Biochemist: A phenylalanine on a loop of our target, a protein tyrosine phosphatase from Heterotrichida, lies against two helices of a 64-residue minibinder.

The target sequence is: MAQYGFNEAIPGLFIGSRFSLHPKLLAKNHITHLLSVDGFKDFPPGFATQSHEIIDDESEDILKYFNTCIDFIGNNRTLVFCTAGRSRSATIVAAYLMKNMGLTLQEAIYTIKKVRKVRPNNGFMKQLEAWEKINCELCVKEKKTEWFVETEDYVVLRCEQCDLPMVVLKNHSMDAPEEIKIQMQKALSKIAEKEFQGSWHIDTKQRTITNHLHWHARPVIFKL

The starting binder is: QDEQKKQRFIKFLREQLKALNSGDYDDEDSDVGIYFDPDDPDSLEKEIKDMIELIEESLKELLQ

This is the structural model for those sequences.
């Protein structure tokens, strides 16, 4: 597919520069929404448009625009662009991928880099790291379920989704010192002994959330 | 009001065409805005040529 100034990061979501505003190509790609994140306002007619004047600077607060931009993108075929299509637009597309598709920051950036050479500035990368924590269900700020144990390093609580005991590292990381991992296993096992009548095991596989260390205690179920 | 938006967009396209023809896109020589394959040293020139042709075609249609 020809990519004259813009690229398709995922089906229906496009990233580009100001050189990407070609009505014929926009129409061929069924783009209906144009999102400027550099303050551009001279849009071609016939599109839904939104514009935010964001400066490509490490001190610029881009995070405050994430939800508004993501809501405008929605499920619409959208071109997100800034002057160069390298930093501001990449940041907004990454924020969308992280919130609406559940990607980690690393996965979101990789997805965009597969189709376009991009490099959000360092301040924007730090704000995307904060965004990852905001969207991470395991970065628990509120007790929505029973918390069995809380330490400086981890929490053993009832999983909101499956109602099983789980241990969650407090830091948003897959890395923890071995002694902390041993403590997490012991604490979860102690709760599992109280919670289950029969056999159980510690499930250490990261399935849905792959960027925040957590383990479940699961019952052993015999199939007949 | 759609005619006013169309005329502002035409002006924008003309300014872009002027910049591409004159080489006035220095920030884009440093990996900005234009697709550039570093493994194909002619790719920048190809991209610029294709963009000029596309802008010219867009202007022709908008001025019809």
């Amino acid at each position: 597919m020809a990519q004259y100034g813009f690229n398709e990061a995922i089906p229906g979501l496009f990233i580009g520069s100001r050189f990407s505003l070609h009505p014929k190509l926009l129409a061929k790609n069924h783009i209906t929404h144009l999102l400027s994140v550099d303050g551009f306002k001279d849009f071609p007619p016939g599109f839904a448009t939104q514009s935010h004047e964001i400066i490509d600077d490490e001190s610029e607060d881009i995070l405050k625009y994430f939800n508004t931009c993501i809501d405008f993108i929605g499920n619409n075929r959208t071109l997100v662009f800034c002057t160069a299509g390298r930093s501001r637009s990449a940041t907004i597309v990454a924020a969308y991928l992280m919130k609406n598709m559940g990607l980690t920051l690393q996965e979101a950036i990789y997805t965009i880099k597969k189709v376009r050479k991009v490099r959000p500035n360092n301040g924007f990368m730090k704000q995307l790291e904060a965004w990852e924590k905001i969207n991470c269900e395991l970065c628990v700020k509120e007790k929505k379920t029973e918390w069995f144990v809380e330490t400086e390093d981890y929490v053993v609580l009832r999983c909101e989704q499956c109602d099983l005991p789980m241990v969650v590292l407090k830091n948003h990381s897959m890395d923890a010192p071995e002694e902390i991992k041993i403590q997490m296993q012991k604490a979860l096992s102690k709760i599992a002994e109280k919670e289950f009548q029969g056999s159980w095991h510690i499930d250490t596989k990261q399935r849905t959330i792959t960027n925040h260390l957590h383990w479940h205690a699961r019952p052993v179920i015999f199939k007949l | 009001q759609d005619e006013q938006k169309k005329q502002r967009f035409i002006k924008f396209l003309r300014e872009q065409l002027k910049a591409l023809n004159s080489g006035d896109y220095d920030d884009e020589d440093s990996d900005v805005g234009i697709y550039f394959d570093p493994d194909d040293p002619d790719s920048l020139e190809k991209e610029i040529k294709d963009m000029i042709e596309l802008i010219e075609e867009s202007l022709k249609e908008l001025l019809q």

Structural biologist: That is the target's F19. Every structure and binding effect we discuss is a computational prediction, with nothing measured at the bench. Each trial is compared with the best design so far, the parent.

Biochemist: How would you describe the impact of the binder replacements Q16→Y and V32→L?

Structural biologist: Negative, the prediction says. In helix 1, Q16 hydrogen-bonds to the backbone of target R18 and rests against F19. Tyrosine keeps only the F19 contact, while L32 in helix 2 merely grazes target S17 and F19. The lost bond may matter, but binder F12, L20 and G33 lose contacts too.

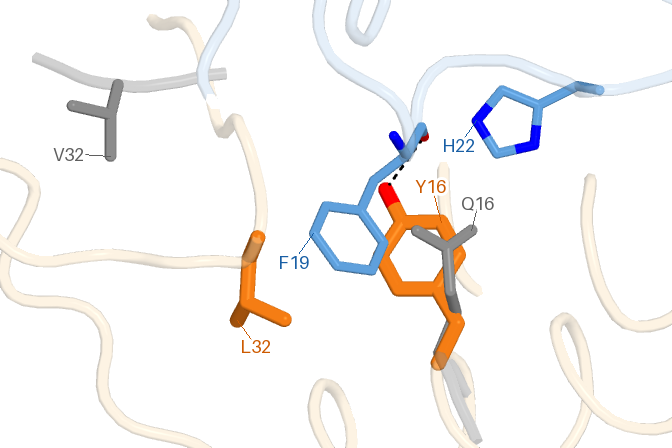
Q16→Y and V32→L near target F19 and H22, with the old binder overlaid on the new pose; old side chains are gray, new ones orange and target residues blue. The close-ups each come from a single predicted structure, whose polar contacts are dashed; some don't hold up in repeat predictions, and the text doesn't count them.

Biochemist: Say we engineer I34→S into the binder. Gain, loss, or no real change?

Structural biologist: A predicted gain. I34, in helix 2, has no stable partner, whereas serine hydrogen-bonds to target R86. Binder G33 loses its backbone bond to target R116, but binder D31 now forms a salt bridge with that arginine and a hydrogen bond to target S17. A small polar residue seems to suit this basic patch. S34 joins the parent.

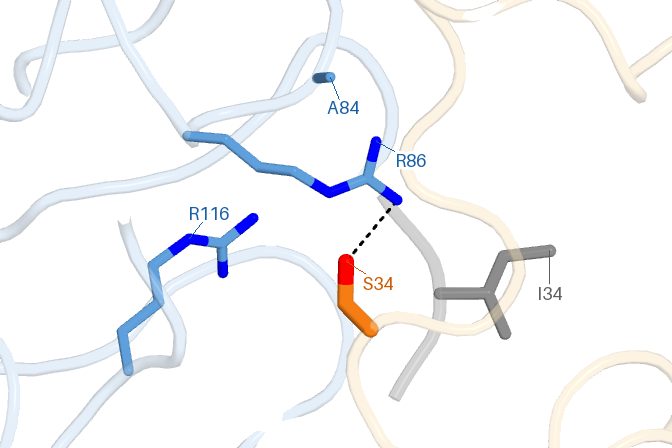
I34→S near target A84, R86 and R116, with the old binder overlaid on the new pose.

Biochemist: Does the variant with D31→N and L54→V bind more tightly than the parent?

Structural biologist: No, modelled binding is weaker. Neutral asparagine gives up the links to target S17 and R116, bonding instead to the backbone of A84 and K117. In helix 3, valine keeps leucine's contacts with target H22 and L25 and adds Y4. I suspect the missing charge, though neither replacement is tested alone.

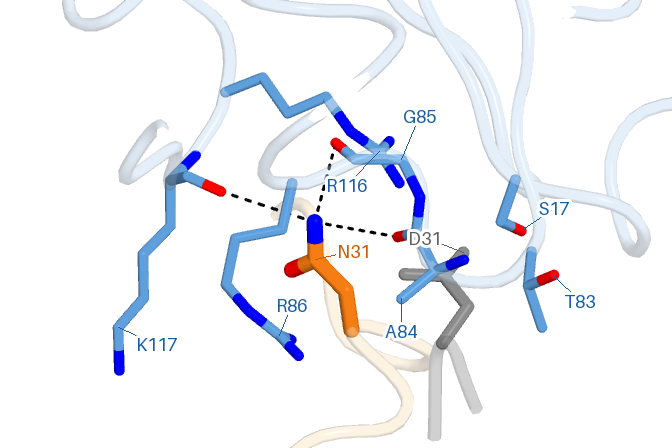
D31→N among target S17, A84, R116 and K117.

Biochemist: What happens to affinity when Q16→E and Y35→E are introduced?

Structural biologist: Predicted affinity falls. Glutamate at 16 still meets target F19 but cannot donate a hydrogen bond to a backbone carbonyl, and the R18 link disappears. Y35, in helix 2, lies against target A2 and Y4 and bonds to Q3, G5 and N7; E35 holds none of these. Either loss could be responsible.

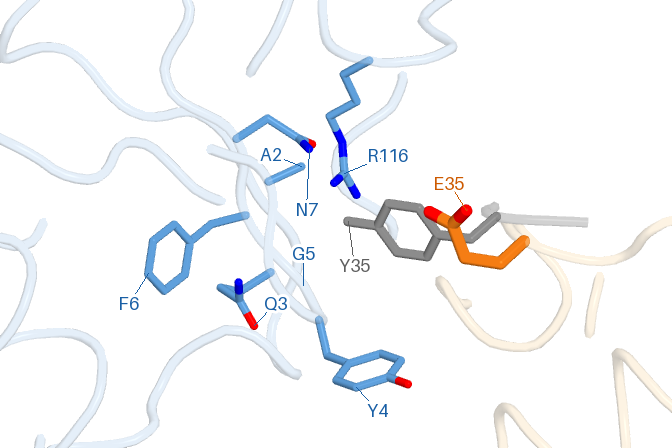
Y35→E beside target A2 through N7.

Biochemist: How would you describe the impact of I55→M with E57→N?

Structural biologist: Strongly negative, by the calculation. In helix 3, I55 only brushes target H22, and methionine reaches F19. But N57 loses glutamate's salt bridge to target K24, and binder Q16 and Y35 lose their bonds to the target backbone. The bridge may be only part of the cost.

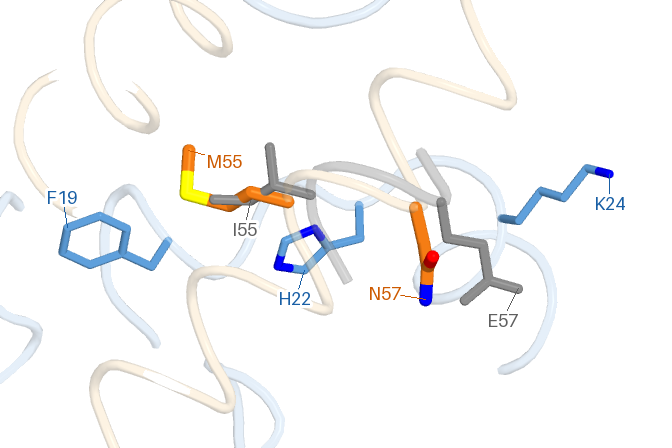
I55→M and E57→N with target F19, H22 and K24.

Biochemist: Say we put in D2→F and Q16→L. Gain, loss, or no real change?

Structural biologist: A predicted loss. Near the start of helix 1, F2 settles against target P45, which aspartate hardly reaches. Leucine at 16 keeps F19 but cannot bond to R18. That bond vanishes with tyrosine, glutamate and leucine alike, which suggests it matters, although each comes with a second replacement.

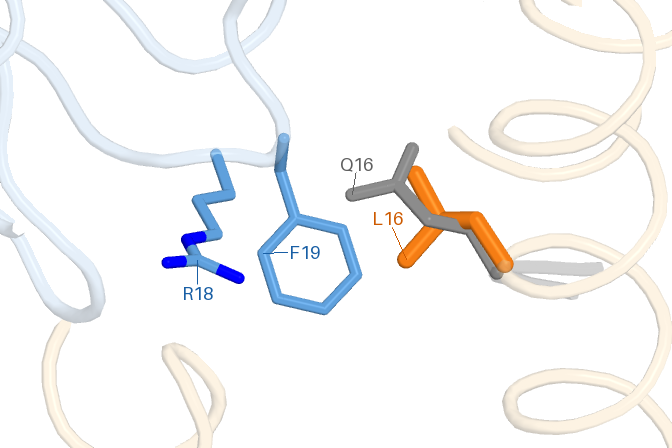
Q16→L beside target R18 and F19.

Biochemist: Does the L62→F variant bind more tightly?

Structural biologist: No, it is expected to bind more weakly. L62, at the end of helix 3, makes no lasting target contact. Phenylalanine reaches target P23 and P45, while binder M51 loses target Y4. The contacts don't clearly explain the drop; added hydrophobic contact is no guarantee.

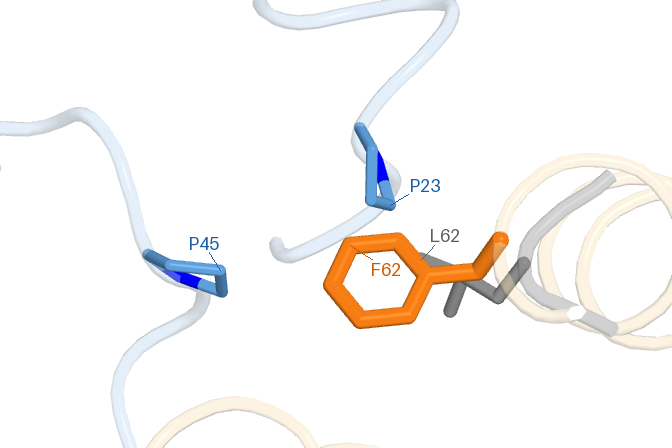
L62→F with target P23 and P45.

Biochemist: What happens to affinity with D50→I and M51→Q?

Structural biologist: Computed affinity rises. Both sit in helix 3. Isoleucine loses aspartate's hydrogen bond to target Y4 but stays against that residue. Glutamine gives up methionine's Y4 contact, keeps F19, and adds hydrogen bonds to the F19 backbone and target H22. A nonpolar neighbour for the tyrosine and an amide for the polar groups both make sense, so I can't divide the credit. Both enter the parent.

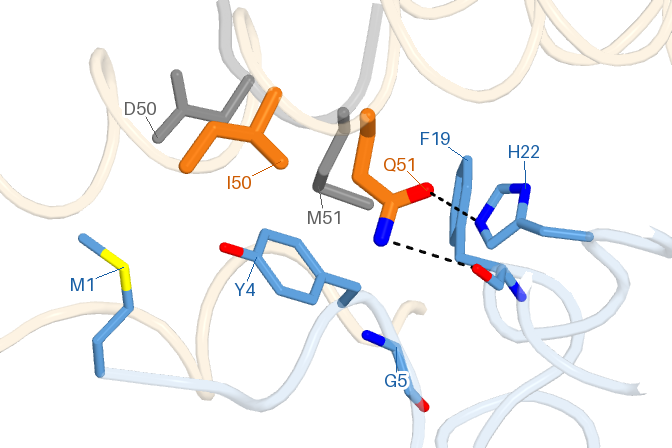
D50→I and M51→Q near target Y4, F19 and H22.

Biochemist: How would you describe the impact of F9→M?

Structural biologist: Negative, most likely, going by the model. F9, in helix 1, nestles among target L21, P23, F43 and P44. Methionine keeps the others but misses P23. A broad, rigid ring probably fills this hydrophobic patch better than a flexible chain.

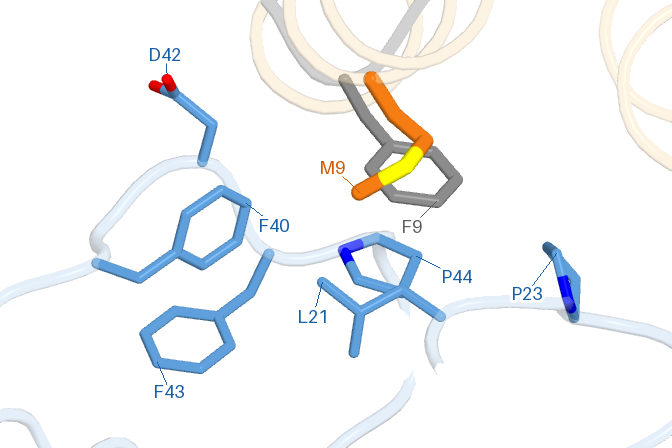
F9→M among target L21, P23, F43 and P44.

Biochemist: Say we engineer in Q51→L and E57→Q. Gain, loss, or no real change?

Structural biologist: No real change is predicted, so the parent stays. Leucine touches target F19 without glutamine's hydrogen bonds, so those appear dispensable here. Q57 loses the salt bridge to target K24, but binder E61, a turn further along helix 3, forms one and may compensate.

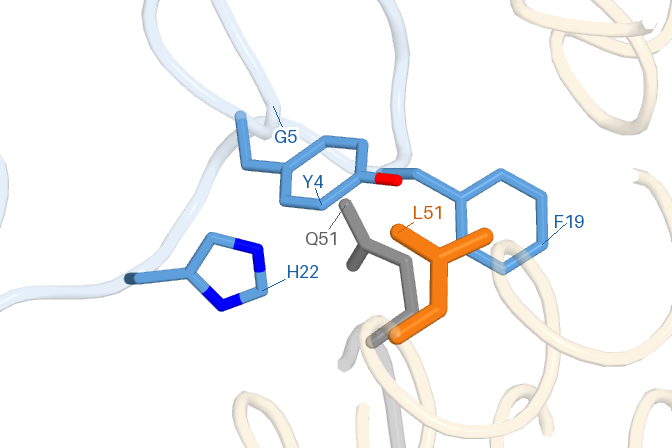
Q51→L near target Y4, F19 and H22.

Biochemist: Does the variant carrying L20→K and E61→D bind more tightly?

Structural biologist: No, the prediction is far worse. In the parent, L20 of helix 1 leans on target F19, and E61 lightly touches K24. The variant cannot be placed reliably, so its contacts are unknown. A charge beside the F19 ring could be costly, as could the shorter acid.

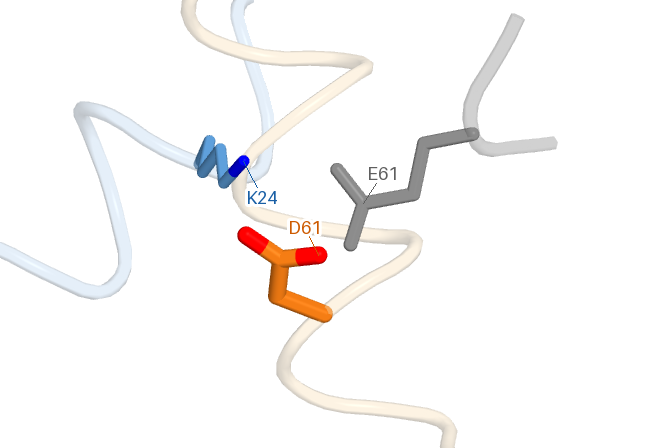
E61→D near target K24, with the variant overlaid on the parent's pose.

Biochemist: What happens to affinity when F9→M is paired with E61→L?

Structural biologist: Predicted affinity falls sharply. M9 again misses target P23, and L61 only skims P23 and K24. This is a larger drop than with F9→M alone, which points to an added cost at 61. Perhaps an acid near K24 helps even through loose contact.

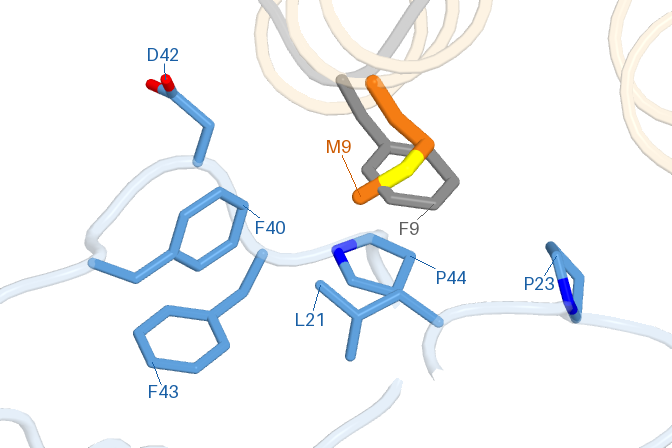
F9→M with target L21, P23, F43 and P44.

Biochemist: How would you describe the impact of Y35→R?

Structural biologist: Negligible, in the model. In this parent, Y35 rests on target A2. Arginine lies along Q3 and Y4 and bonds to the Q3 backbone, but brings its positive charge close to target R116. Those effects may cancel, and tyrosine stays.

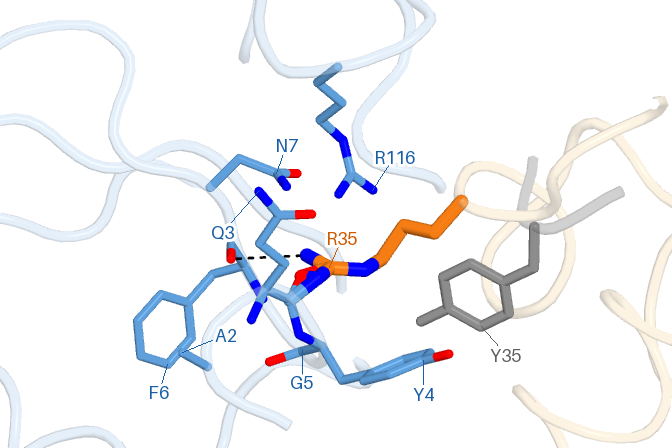
Y35→R near target A2, Q3, Y4 and R116.

Biochemist: Say we introduce D27→Q and E47→Y. Gain, loss, or no real change?

Structural biologist: A computed gain. D27, in a binder loop, has no regular partner, and glutamine just reaches target R86. In helix 3, E47 grazes target A2, while tyrosine grazes Y4 and F19. Binder S34 also regains its bond to R86, which had lapsed in the parent. Such light contacts explain little, and neither replacement is isolated. Both are carried forward.

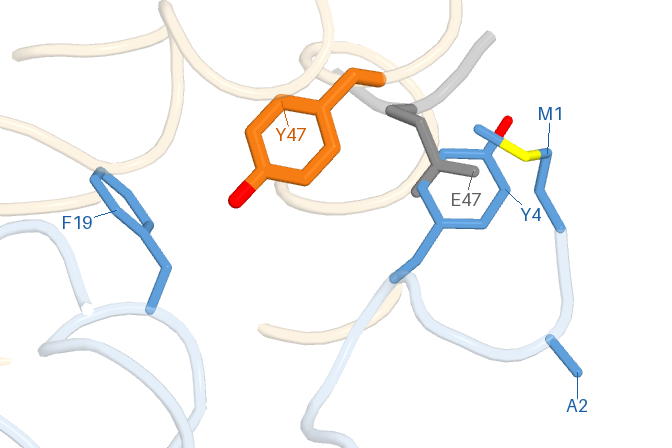
E47→Y near target A2, Y4 and F19.

Biochemist: Does the variant with F12→Y and Q16→E bind more tightly?

Structural biologist: No, predicted binding is weaker. F12, in helix 1, contacts target R18, L21 and F40; tyrosine retains only F40. E16 again lacks the R18 bond and now scarcely meets F19, while binder Q51 loses its bond to the F19 backbone.

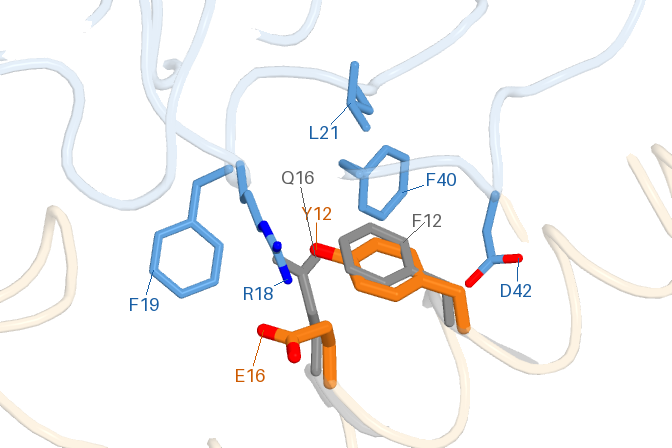
F12→Y and Q16→E with target R18, F19, L21 and F40.

Biochemist: What happens to affinity with F12→H and D39→N?

Structural biologist: It holds steady in the prediction. Histidine also keeps only target F40, and neither residue at 39, in a binder loop, engages the target. Since position 12 sheds the same contacts without evident cost, Q16→E looks the likelier cause of the previous drop.

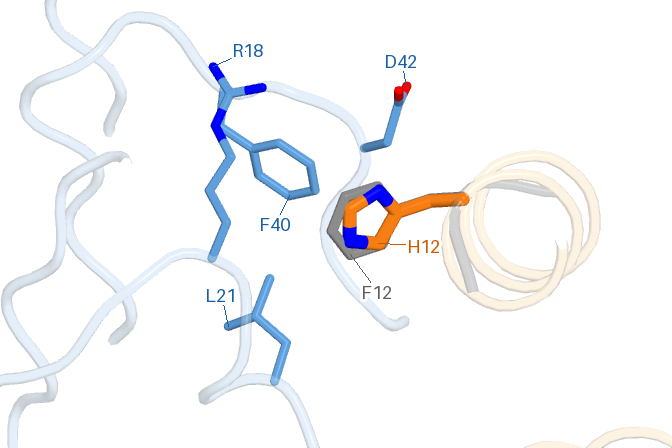
F12→H with target R18, L21 and F40.

Biochemist: Which design comes out best overall?

Structural biologist: The one carrying D27→Q, I34→S, E47→Y, D50→I and M51→Q. It is predicted to bind far better than the start, with a confidently modelled interface.

Its sequence is: QDEQKKQRFIKFLREQLKALNSGDYDQEDSDVGSYFDPDDPDSLEKYIKIQIELIEESLKELLQ

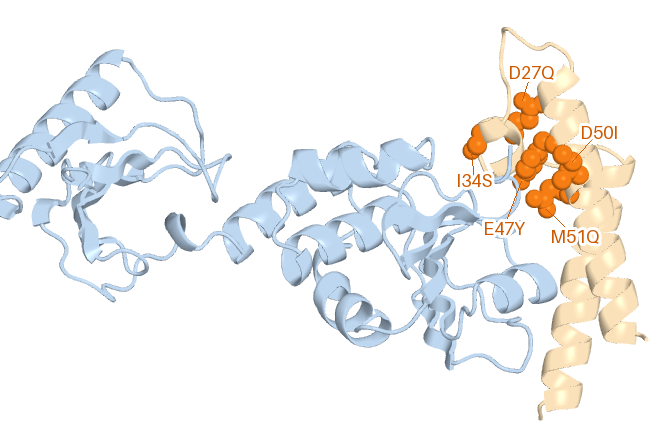
The final complex, with the target pale blue, the binder pale orange and side chains that differ from the start as orange spheres.

Biochemist: So what does this target want from a binder?

Structural biologist: In helix 1, the predictions favor phenylalanine at 9 for the target's L21, P23, F43 and P44 patch, glutamine at 16 for the R18 backbone, and leucine at 20 against F19. In helix 2, they favor aspartate at 31 for target S17 and R116, and serine at 34 for R86. In helix 3, they favor isoleucine at 50 against target Y4, glutamine or leucine at 51 against F19, and glutamate near K24, particularly at 61. Q27 and Y47 help as a pair, and positions 12 and 35 tolerate some variation.

They argue against methionine at 9 and phenylalanine at 62. Less certainly, since these come from paired replacements, they argue against replacing Q16 or E61, neutralizing D31, or putting a charge at 20.